# Reading the Interface Between a Minibinder and a SPOR Domain-Containing Protein

The target is a SPOR domain-containing protein, and the binder is a minibinder of 92 residues.

Target sequence: MMVAVLMLAGCGAGEPDKPAKVQAPAVAQVAVPQWDVLVAEPKAVSDLTDRLIEHGFPSFVAVRDGKERVLLGPFNSRAEAEEKRAQLAMKMSYAASVVDHPQ

Starting binder sequence: SRRRELYRTFRRRNGILEIEYYRDERTGRVYIDFTIYKPDGSSERYRLVGTRSSIREAFRNFFRWFRENYGEEIEDLEAFEEFFREIERELQ

Co-folded model of the target and the binder:
């Protein structure tokens, strides 16, 4: 029996009895969280990306909620995303929101 | 001289990743497309847009995101990471 393993399961076996053990389940894969700035301006995607490049903002196009959208990112912290949202508002008067980057 | 187009697919345990780099010499714009093909026939596509100098950080962040979320699935991770470095060299 090995339970012990099982019991003690993460380790495999050959271990004692006893009195033994809490095993964590297999760890689910944990994605590293990231954030995007979703541009809310009612303009065509190509117009948005053109204007963003002109002001020094790289961007990406992805489908969100069934629509092509223009976003900035991904950013490795929410604070960085918020800083970029604020820069976009200040430099271009563009409306935007910070959203989670999908996993 | 620098390359204007790089393209490669990577087999994943659960699908295929397709990556294309393209630089328009007339405008200086760079497009980097990531297409994730899934076993059910659907796909997700992300198109990064910028200039060579401006797109580099976004490209690094996107690569990091992809590696963290899909890297264990990629059959030849070394080739995938080398292709990232190849694109990064074109952005310099």
């Amino acid at each position: 029996m090995m339970v012990a393993v099982l019991m003690l399961a993460g380790c495999g076996a050959g271990e004692p009895d006893k009195p033994a053990k809490v095993q964590a389940p297999a760890v689910a894969q944990v994605a590293v969280p990231q954030w995007d700035v979703l541009v809310a301006e009612p303009k065509a995607v190509s117009d948005l990306t053109d204007r963003l490049i002109e002001h020094g903002f790289p961007s990406f196009v992805a489908v969100r909620d069934g629509k092509e959208r223009v976003l900035l990112g991904p950013f490795n912290s929410r604070a960085e995303a918020e800083e970029k949202r604020a820069q976009l508002a200040m430099k271009m008067s563009y409306a935007a929101s910070v959203v989670d980057h999908p996993q | 001289s620098r390359r204007r187009e790089l393209y490669r697919t990577f087999r994943r345990r659960n699908g295929i990743l397709e990556i294309e780099y393209y630089r328009d010499e007339r405008t200086g714009r760079v497009y980097i497309d990531f297409t994730i093909y899934k076993p059910d026939g659907s796909s997700e596509r992300y198109r990064l847009v910028g200039t060579r100098s401006s797109i580099r950080e976004a490209f690094r962040n996107f690569f990091r995101w992809f590696r963290e979320n899909y890297g264990e699935e990629i059959e030849d991770l070394e080739a995938f990471e080398e292709f990232f470095r190849e694109i990064e060299r074109e952005l310099q």

Every structure and every effect on binding described here came from a prediction model; these are presumably reasonable guesses, and none was measured in the laboratory.

## The loop before helix 1, and strand 3

Round 1 tested one mutation, serine 54 to asparagine, against the parent sequence, meaning the best design so far, which at this point was the starting design. Residue 54 sits in the binder's loop between strand 4 and helix 1. Within the binder, the serine 54 to asparagine change was predicted to increase its affinity for the target. Ser54 had rested against the target's Pro58, and Asn54 did the same. The modelled pose shifted, and the binder's Phe62 lost its contact with the target's His101. Asparagine is larger than serine and still polar, which may suit this spot, but the listed contacts do not account for the gain. Asn54 was carried forward.

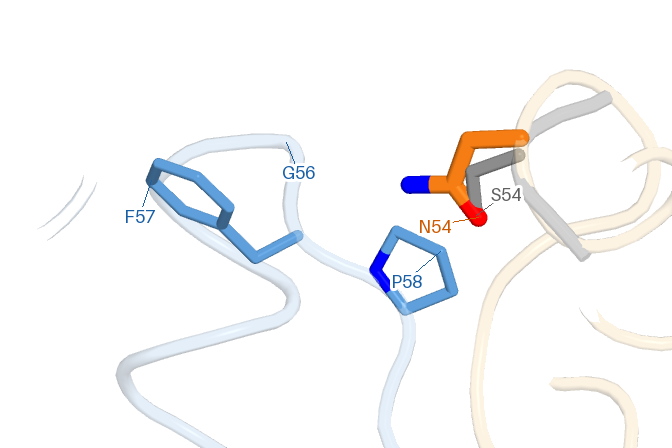
Serine 54 to asparagine, with the old side chain in gray, the new one in orange and the target's Gly56, Phe57 and Pro58 in blue. In every panel, a dashed line is a polar contact in that particular model; the text goes by what most predictions agree on, which may be fewer bonds.

Round 2 combined two mutations, arginine 29 to serine on strand 3 and arginine 64 to isoleucine on helix 1. Carrying both, the binder was probably no different a binder from the parent sequence. Arg29 had formed a salt bridge with the target's Asp50 and lain against its Ile53; Ser29, short and uncharged, only grazed Ile53. On the helix, Arg64 had just brushed the target's Asn76, whereas Ile64 settled against Pro33. The pose also shifted: the binder's Glu44 gained a salt bridge with the target's own Arg64, and Phe62 regained His101, while Trp65 lost Gln34. New contacts may have made up for the missing salt bridge, though the pair cannot show what either mutation did alone. The parent sequence stayed as it was.

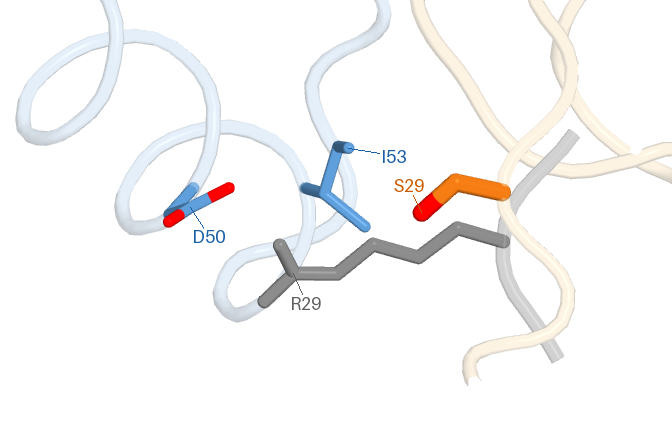
Arginine 29 to serine, shown with the target's Asp50 and Ile53.

## Helix 2 and the edge of strand 4

Round 3 introduced glutamate 88 to leucine, near the end of helix 2. With this mutation present, the binder's hold on the target was expected to tighten. Neither Glu88 nor Leu88 had a steady contact with the target, so the cause must lie elsewhere. The side chain of Asn54 gained a hydrogen bond to the backbone of the target's Gly56, but Tyr46 lost its contact with Phe60, Trp65 lost Gln34 and Glu68 lost Val32. That is more lost than gained, and the contacts leave the improvement unexplained. Leu88 joined Asn54 in the parent sequence.

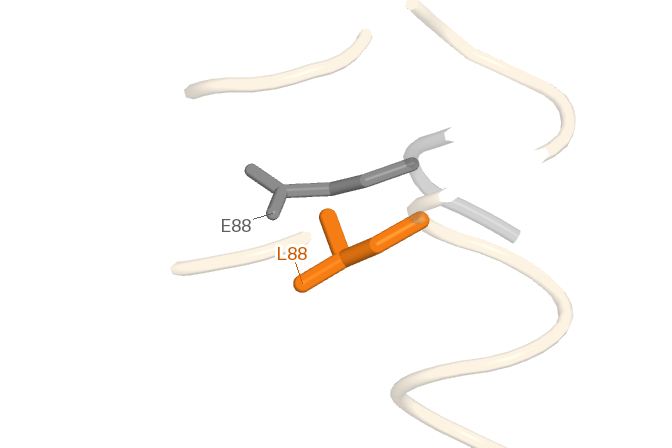
Glutamate 88 to leucine, with no target residue close enough to be drawn.

Round 4 changed arginine 45 to serine on strand 4. In this variant, the bond with the target was predicted to be as strong as in the parent sequence. Arg45 had only skimmed the target's Val61 and Ala62. With serine there, the backbone at position 45 formed a hydrogen bond with the backbone of Val63. Around it, Glu44 came to rest on the target's Arg64, Tyr46 on Phe60 and Phe62 on His101. Against that, Val49 lost Thr49, Asn54 lost its hydrogen bond to Gly56, and Trp65 lost its hydrogen bond to the backbone of Pro102. The likeliest reading is that gains and losses roughly cancelled. The mutation was not kept.

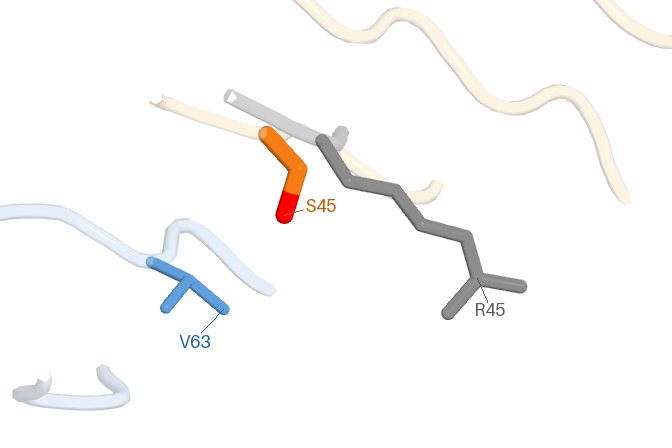
Arginine 45 to serine, shown with the target's Val63.

## Strand 3 and the flank of helix 1

Round 5 paired arginine 29 to methionine on strand 3 with glutamate 68 to asparagine on helix 1. Within the binder, the two changes together were predicted to decrease its affinity for the target. Arg29 had held both the salt bridge with Asp50 and a contact with Ile53; Met29 kept only the contact with Ile53, since its side chain carries no charge. Glu68 had lightly touched the target's Ala31 and Val32, and Asn68 touched only Val32. The lost salt bridge may have contributed, but the round does not separate the two mutations. The parent sequence was unchanged.

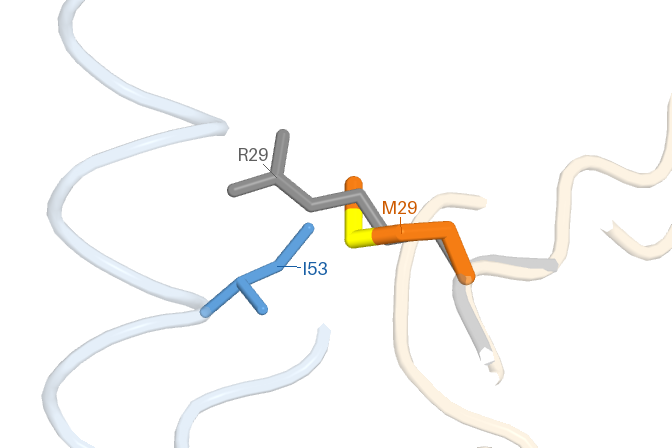
Arginine 29 to methionine, with the old binder laid onto the new pose, beside the target's Ile53.

Round 6 tried isoleucine 55 to valine, at the start of helix 1. Carrying this mutation, the binder was probably no different a binder from the parent sequence. Both side chains merely brushed the target's Pro58. Elsewhere, Phe62 gained a contact with Phe60 while Leu48 lost its own contact with that same residue. Valine is only slightly smaller than isoleucine and just as nonpolar, so a small effect at so light a contact is unsurprising. Ile55 remained.

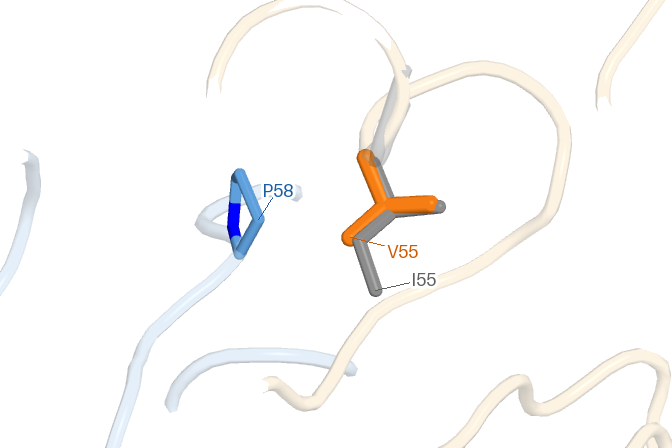
Isoleucine 55 to valine, shown with the target's Pro58.

Round 7 brought back arginine 45 to serine on strand 4, now together with asparagine 69 to glutamate on helix 1. Provided both were present, the binder's hold on the target was expected to tighten. As in round 4, the backbone of Ser45 bonded to that of Val63, Glu44 rested on the target's Arg64 and Tyr46 on Phe60. The binder's Arg64 also gained a contact with Val32. The hydrogen bonds from Asn54 to Gly56 and from Trp65 to Pro102 were lost. Asn69 had barely reached the target's Gln103, and Glu69 had no steady contact at all. Since serine 45 alone had made no difference, glutamate 69 probably mattered, either by itself or in combination, but it was never tested alone and its contacts do not say how it would help. Both mutations entered the parent sequence.

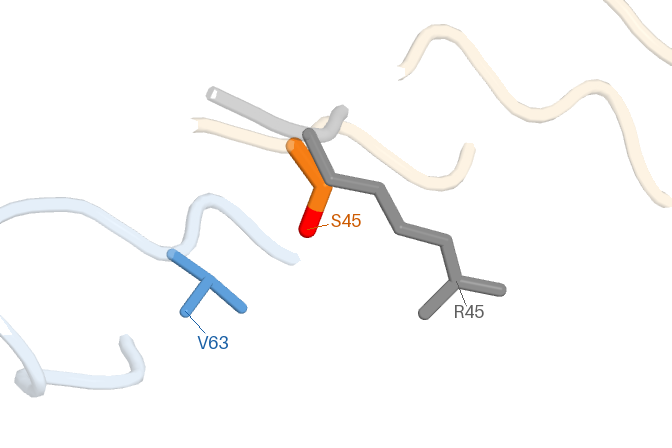
Arginine 45 to serine, shown with the target's Val63.

## Strands 3 and 4 against the target's Thr49 to Ile53

Round 8 combined arginine 29 to histidine on strand 3 with valine 49 to isoleucine on strand 4. In the double variant, the bond with the target was predicted to be as strong as in the parent sequence. His29 kept the contact with Ile53 but not the salt bridge with Asp50. Ile49 stayed against Thr49 and kept its backbone hydrogen bond with Ser59, yet lost the contact with Ile53 that Val49 had made. The backbone bond may be what counts most at position 49, as it does not depend on which side chain is present. Neither mutation was kept.

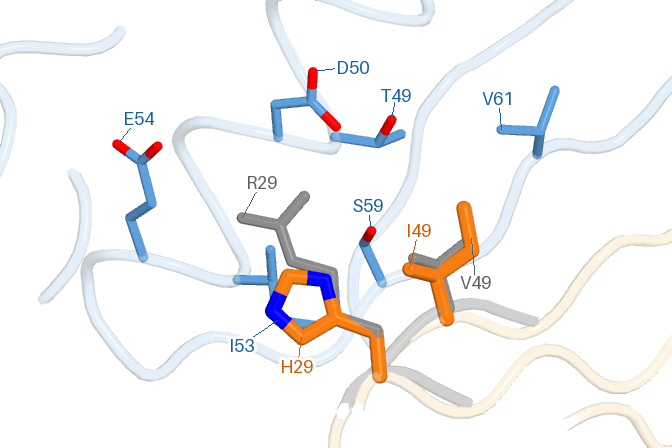
Valine 49 to isoleucine and arginine 29 to histidine, shown with the target's Thr49, Asp50, Ile53, Glu54, Ser59 and Val61.

Round 9 took arginine 29 to histidine by itself. Within the binder, this change was not predicted to alter its affinity for the target. As in the pair, the salt bridge with Asp50 disappeared and the contact with Ile53 survived. This was a cleaner test of the salt bridge than the earlier combinations, and it suggests that the charge pairing adds little to the predicted binding. Arg29 stayed in the parent sequence.

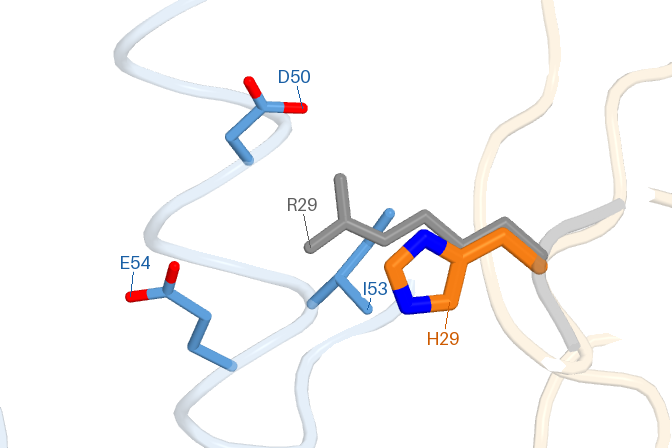
Arginine 29 to histidine, shown with the target's Asp50, Ile53 and Glu54.

Round 10 took valine 49 to isoleucine by itself. Carrying it, the binder was probably no different a binder from the parent sequence. Ile49 reproduced everything Val49 had done: contacts with Thr49 and Ile53, and the backbone hydrogen bond with Ser59. The two side chains are both nonpolar and branched, differing by a single carbon, which fits the lack of change. Val49 was retained.

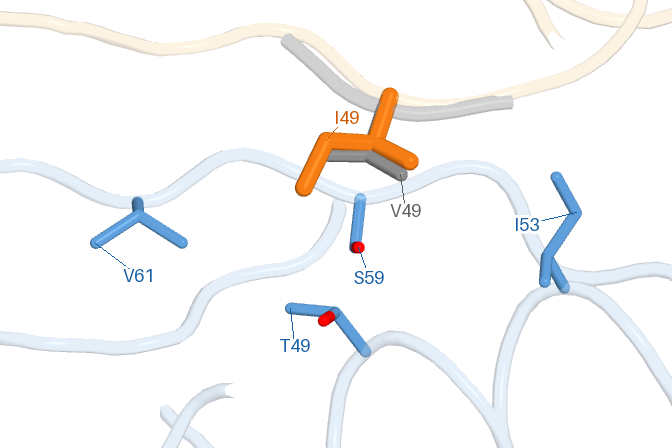
Valine 49 to isoleucine, shown with the target's Thr49, Ile53, Ser59 and Val61.

Round 11 joined valine 49 to isoleucine with glutamate 68 to glutamine on helix 1. With both present, the binder's hold on the target was expected to stay the same. Ile49 kept Thr49 and the backbone bond with Ser59 but lost Ile53, which the binder's Thr51 now touched instead. Glu68 had no steady contact in this parent sequence, while Gln68, similar in size but uncharged, rested against Ala31. One added contact at the flank apparently counted for little. The parent sequence did not change.

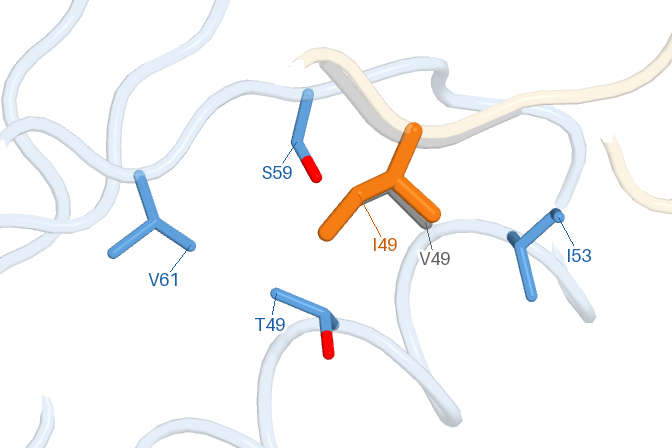
Valine 49 to isoleucine, shown with the target's Thr49, Ile53, Ser59 and Val61.

Round 12 changed glycine 50 to glutamate, next along strand 4. In this variant, the bond with the target was predicted to be far weaker than in the parent sequence. Gly50 had lightly touched the target's Ile53 and Pro58. With Glu50, the model could no longer place the binder on the target with any confidence, so there are no new contacts to interpret. A plausible reason is that glycine has no side chain to speak of, and a long, charged one does not fit so close to two nonpolar residues. Gly50 stayed.

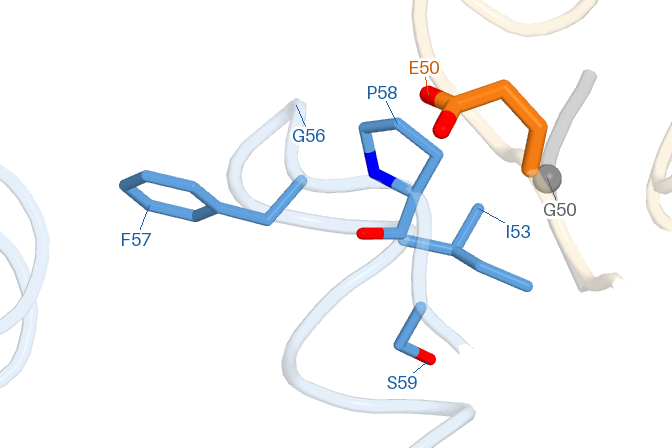
Glycine 50 to glutamate, with the variant laid onto the earlier design's pose, near the target's Ile53, Gly56, Phe57, Pro58 and Ser59.

## The start of strand 4, the two helices and strand 3

Round 13 tested serine 43 to threonine, at the start of strand 4. Within the binder, this change was not predicted to alter its affinity for the target. Both side chains did no more than graze Val63. Threonine adds one methyl group and keeps the hydroxyl, a small difference at a place with little contact. Ser43 stayed.

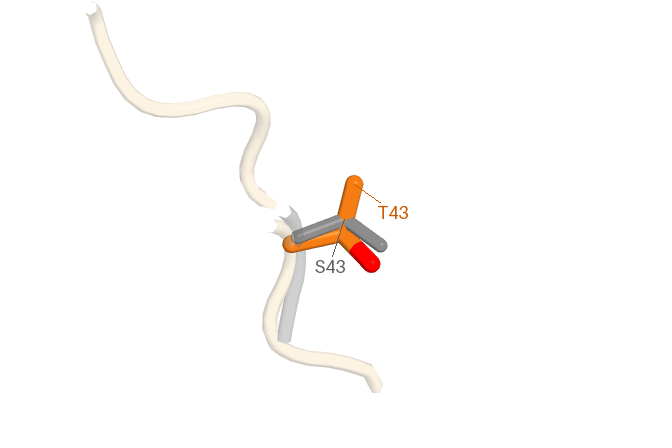
Serine 43 to threonine, with no target residue close enough to be drawn.

Round 14 tested glutamate 81 to arginine on helix 2, reversing the charge. Carrying it, the binder was probably no different a binder from the parent sequence. Neither side chain had a steady contact with the target, which probably explains why even a full reversal of charge went unnoticed. Glu81 stayed.

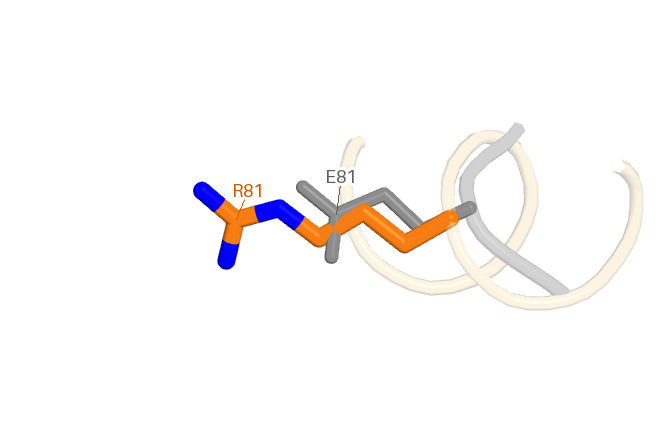
Glutamate 81 to arginine, with no target residue close enough to be drawn.

Round 15 returned to strand 3 with arginine 29 to glutamine. Provided it was present, the binder's hold on the target was expected to stay as it was. Gln29 is polar but uncharged; it lost the salt bridge with Asp50 and merely skimmed Ile53. As with histidine, the result suggests that the predicted binding does not lean heavily on this salt bridge. Arg29 stayed.

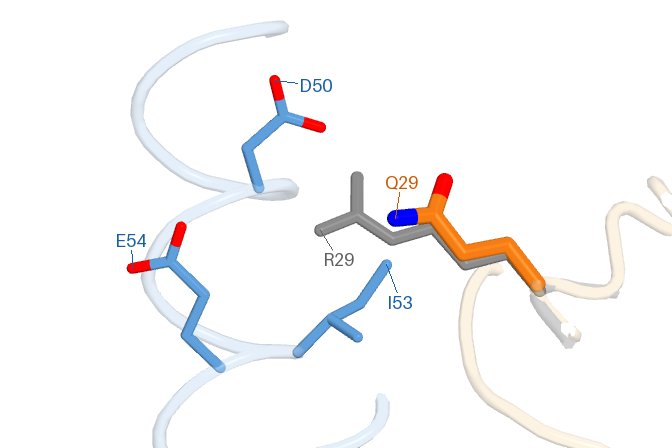
Arginine 29 to glutamine, shown with the target's Asp50, Ile53 and Glu54.

Round 16 tested alanine 58 to serine on helix 1. In this variant, the bond with the target was predicted to be as strong as in the parent sequence. Ala58 had lightly touched Gly73 and Pro74, and Ser58 touched both, along with Pro58. Serine is nearly as small as alanine, so it probably fitted without disturbing its surroundings. Ala58 stayed.

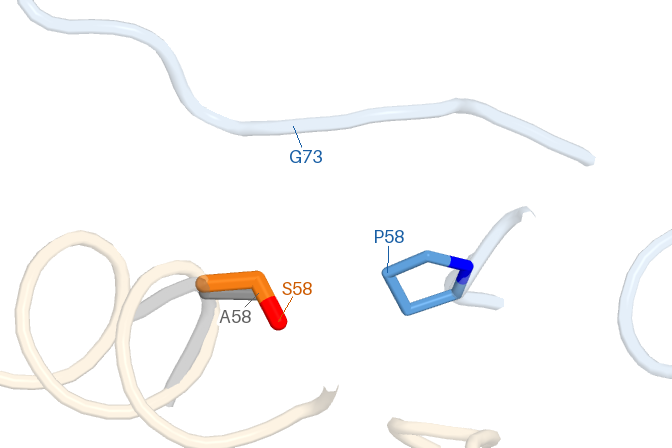
Alanine 58 to serine, shown with the target's Pro58 and Gly73.

Round 17 tested glutamate 57 to aspartate, also on helix 1. Within the binder, this change was not predicted to alter its affinity for the target. Glu57 had sat close to the target's Glu80, two negative charges near each other; the shorter Asp57 had no steady contact. Easing that repulsion might have been expected to help, but the prediction showed no benefit. Glu57 stayed.

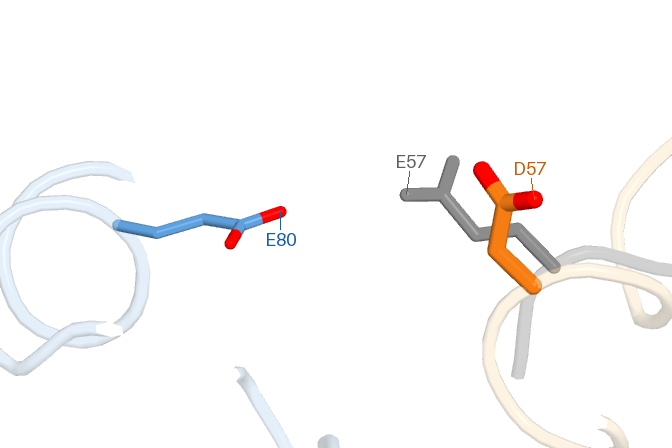
Glutamate 57 to aspartate, shown with the target's Glu80.

## The best design and what this target wants

The best design was the parent sequence left by round 7, carrying asparagine 54, leucine 88, serine 45 and glutamate 69. It was predicted to bind far better than the starting design.

Best binder sequence: SRRRELYRTFRRRNGILEIEYYRDERTGRVYIDFTIYKPDGSSESYRLVGTRSNIREAFRNFFRWFREEYGEEIEDLEAFEEFFREILRELQ

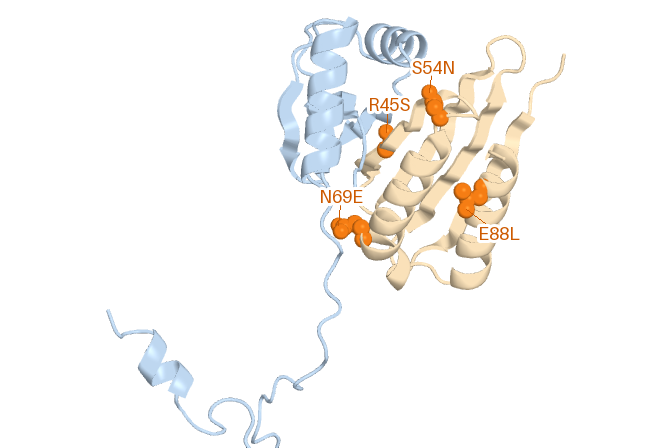
The whole final complex, with the target in pale blue, the binder in pale orange and the side chains that differ from the start as orange spheres.

In the final model, strand 4 forms one half of the interface. The backbones of Ser45, Arg47 and Val49 bond to those of the target's Val63, Val61 and Ser59, so this stretch needs residues that sit comfortably in a strand. Between them, Tyr46 and Leu48 lie against Phe60, where large nonpolar or aromatic side chains make chemical sense. At position 49, valine and isoleucine were predicted to serve equally well.

Helix 1 forms the other half. Asn61 bonds with Gln34, Pro74 and Asn76, a job for a polar side chain, while Phe62 and Trp65 offer aromatic surface to Pro74, His101 and Pro102. None of these three was mutated, nor were Tyr46, Arg47 and Leu48, so their importance is inferred from contacts alone.

The predictions favor asparagine over serine at position 54 and leucine over glutamate at position 88, although the contacts explain neither well. They also favor serine 45 together with glutamate 69, with the credit between them unsettled. Position 29 appears tolerant: histidine and glutamine each matched arginine, and serine did so alongside another mutation. Methionine appeared only in a pair that was predicted to bind worse, so it remains in doubt.

The clearest thing to avoid is a long, charged side chain at position 50, where the predictions favor keeping glycine. Small changes at lightly touching positions, such as 43, 55 and 58, are predicted to bring little either way.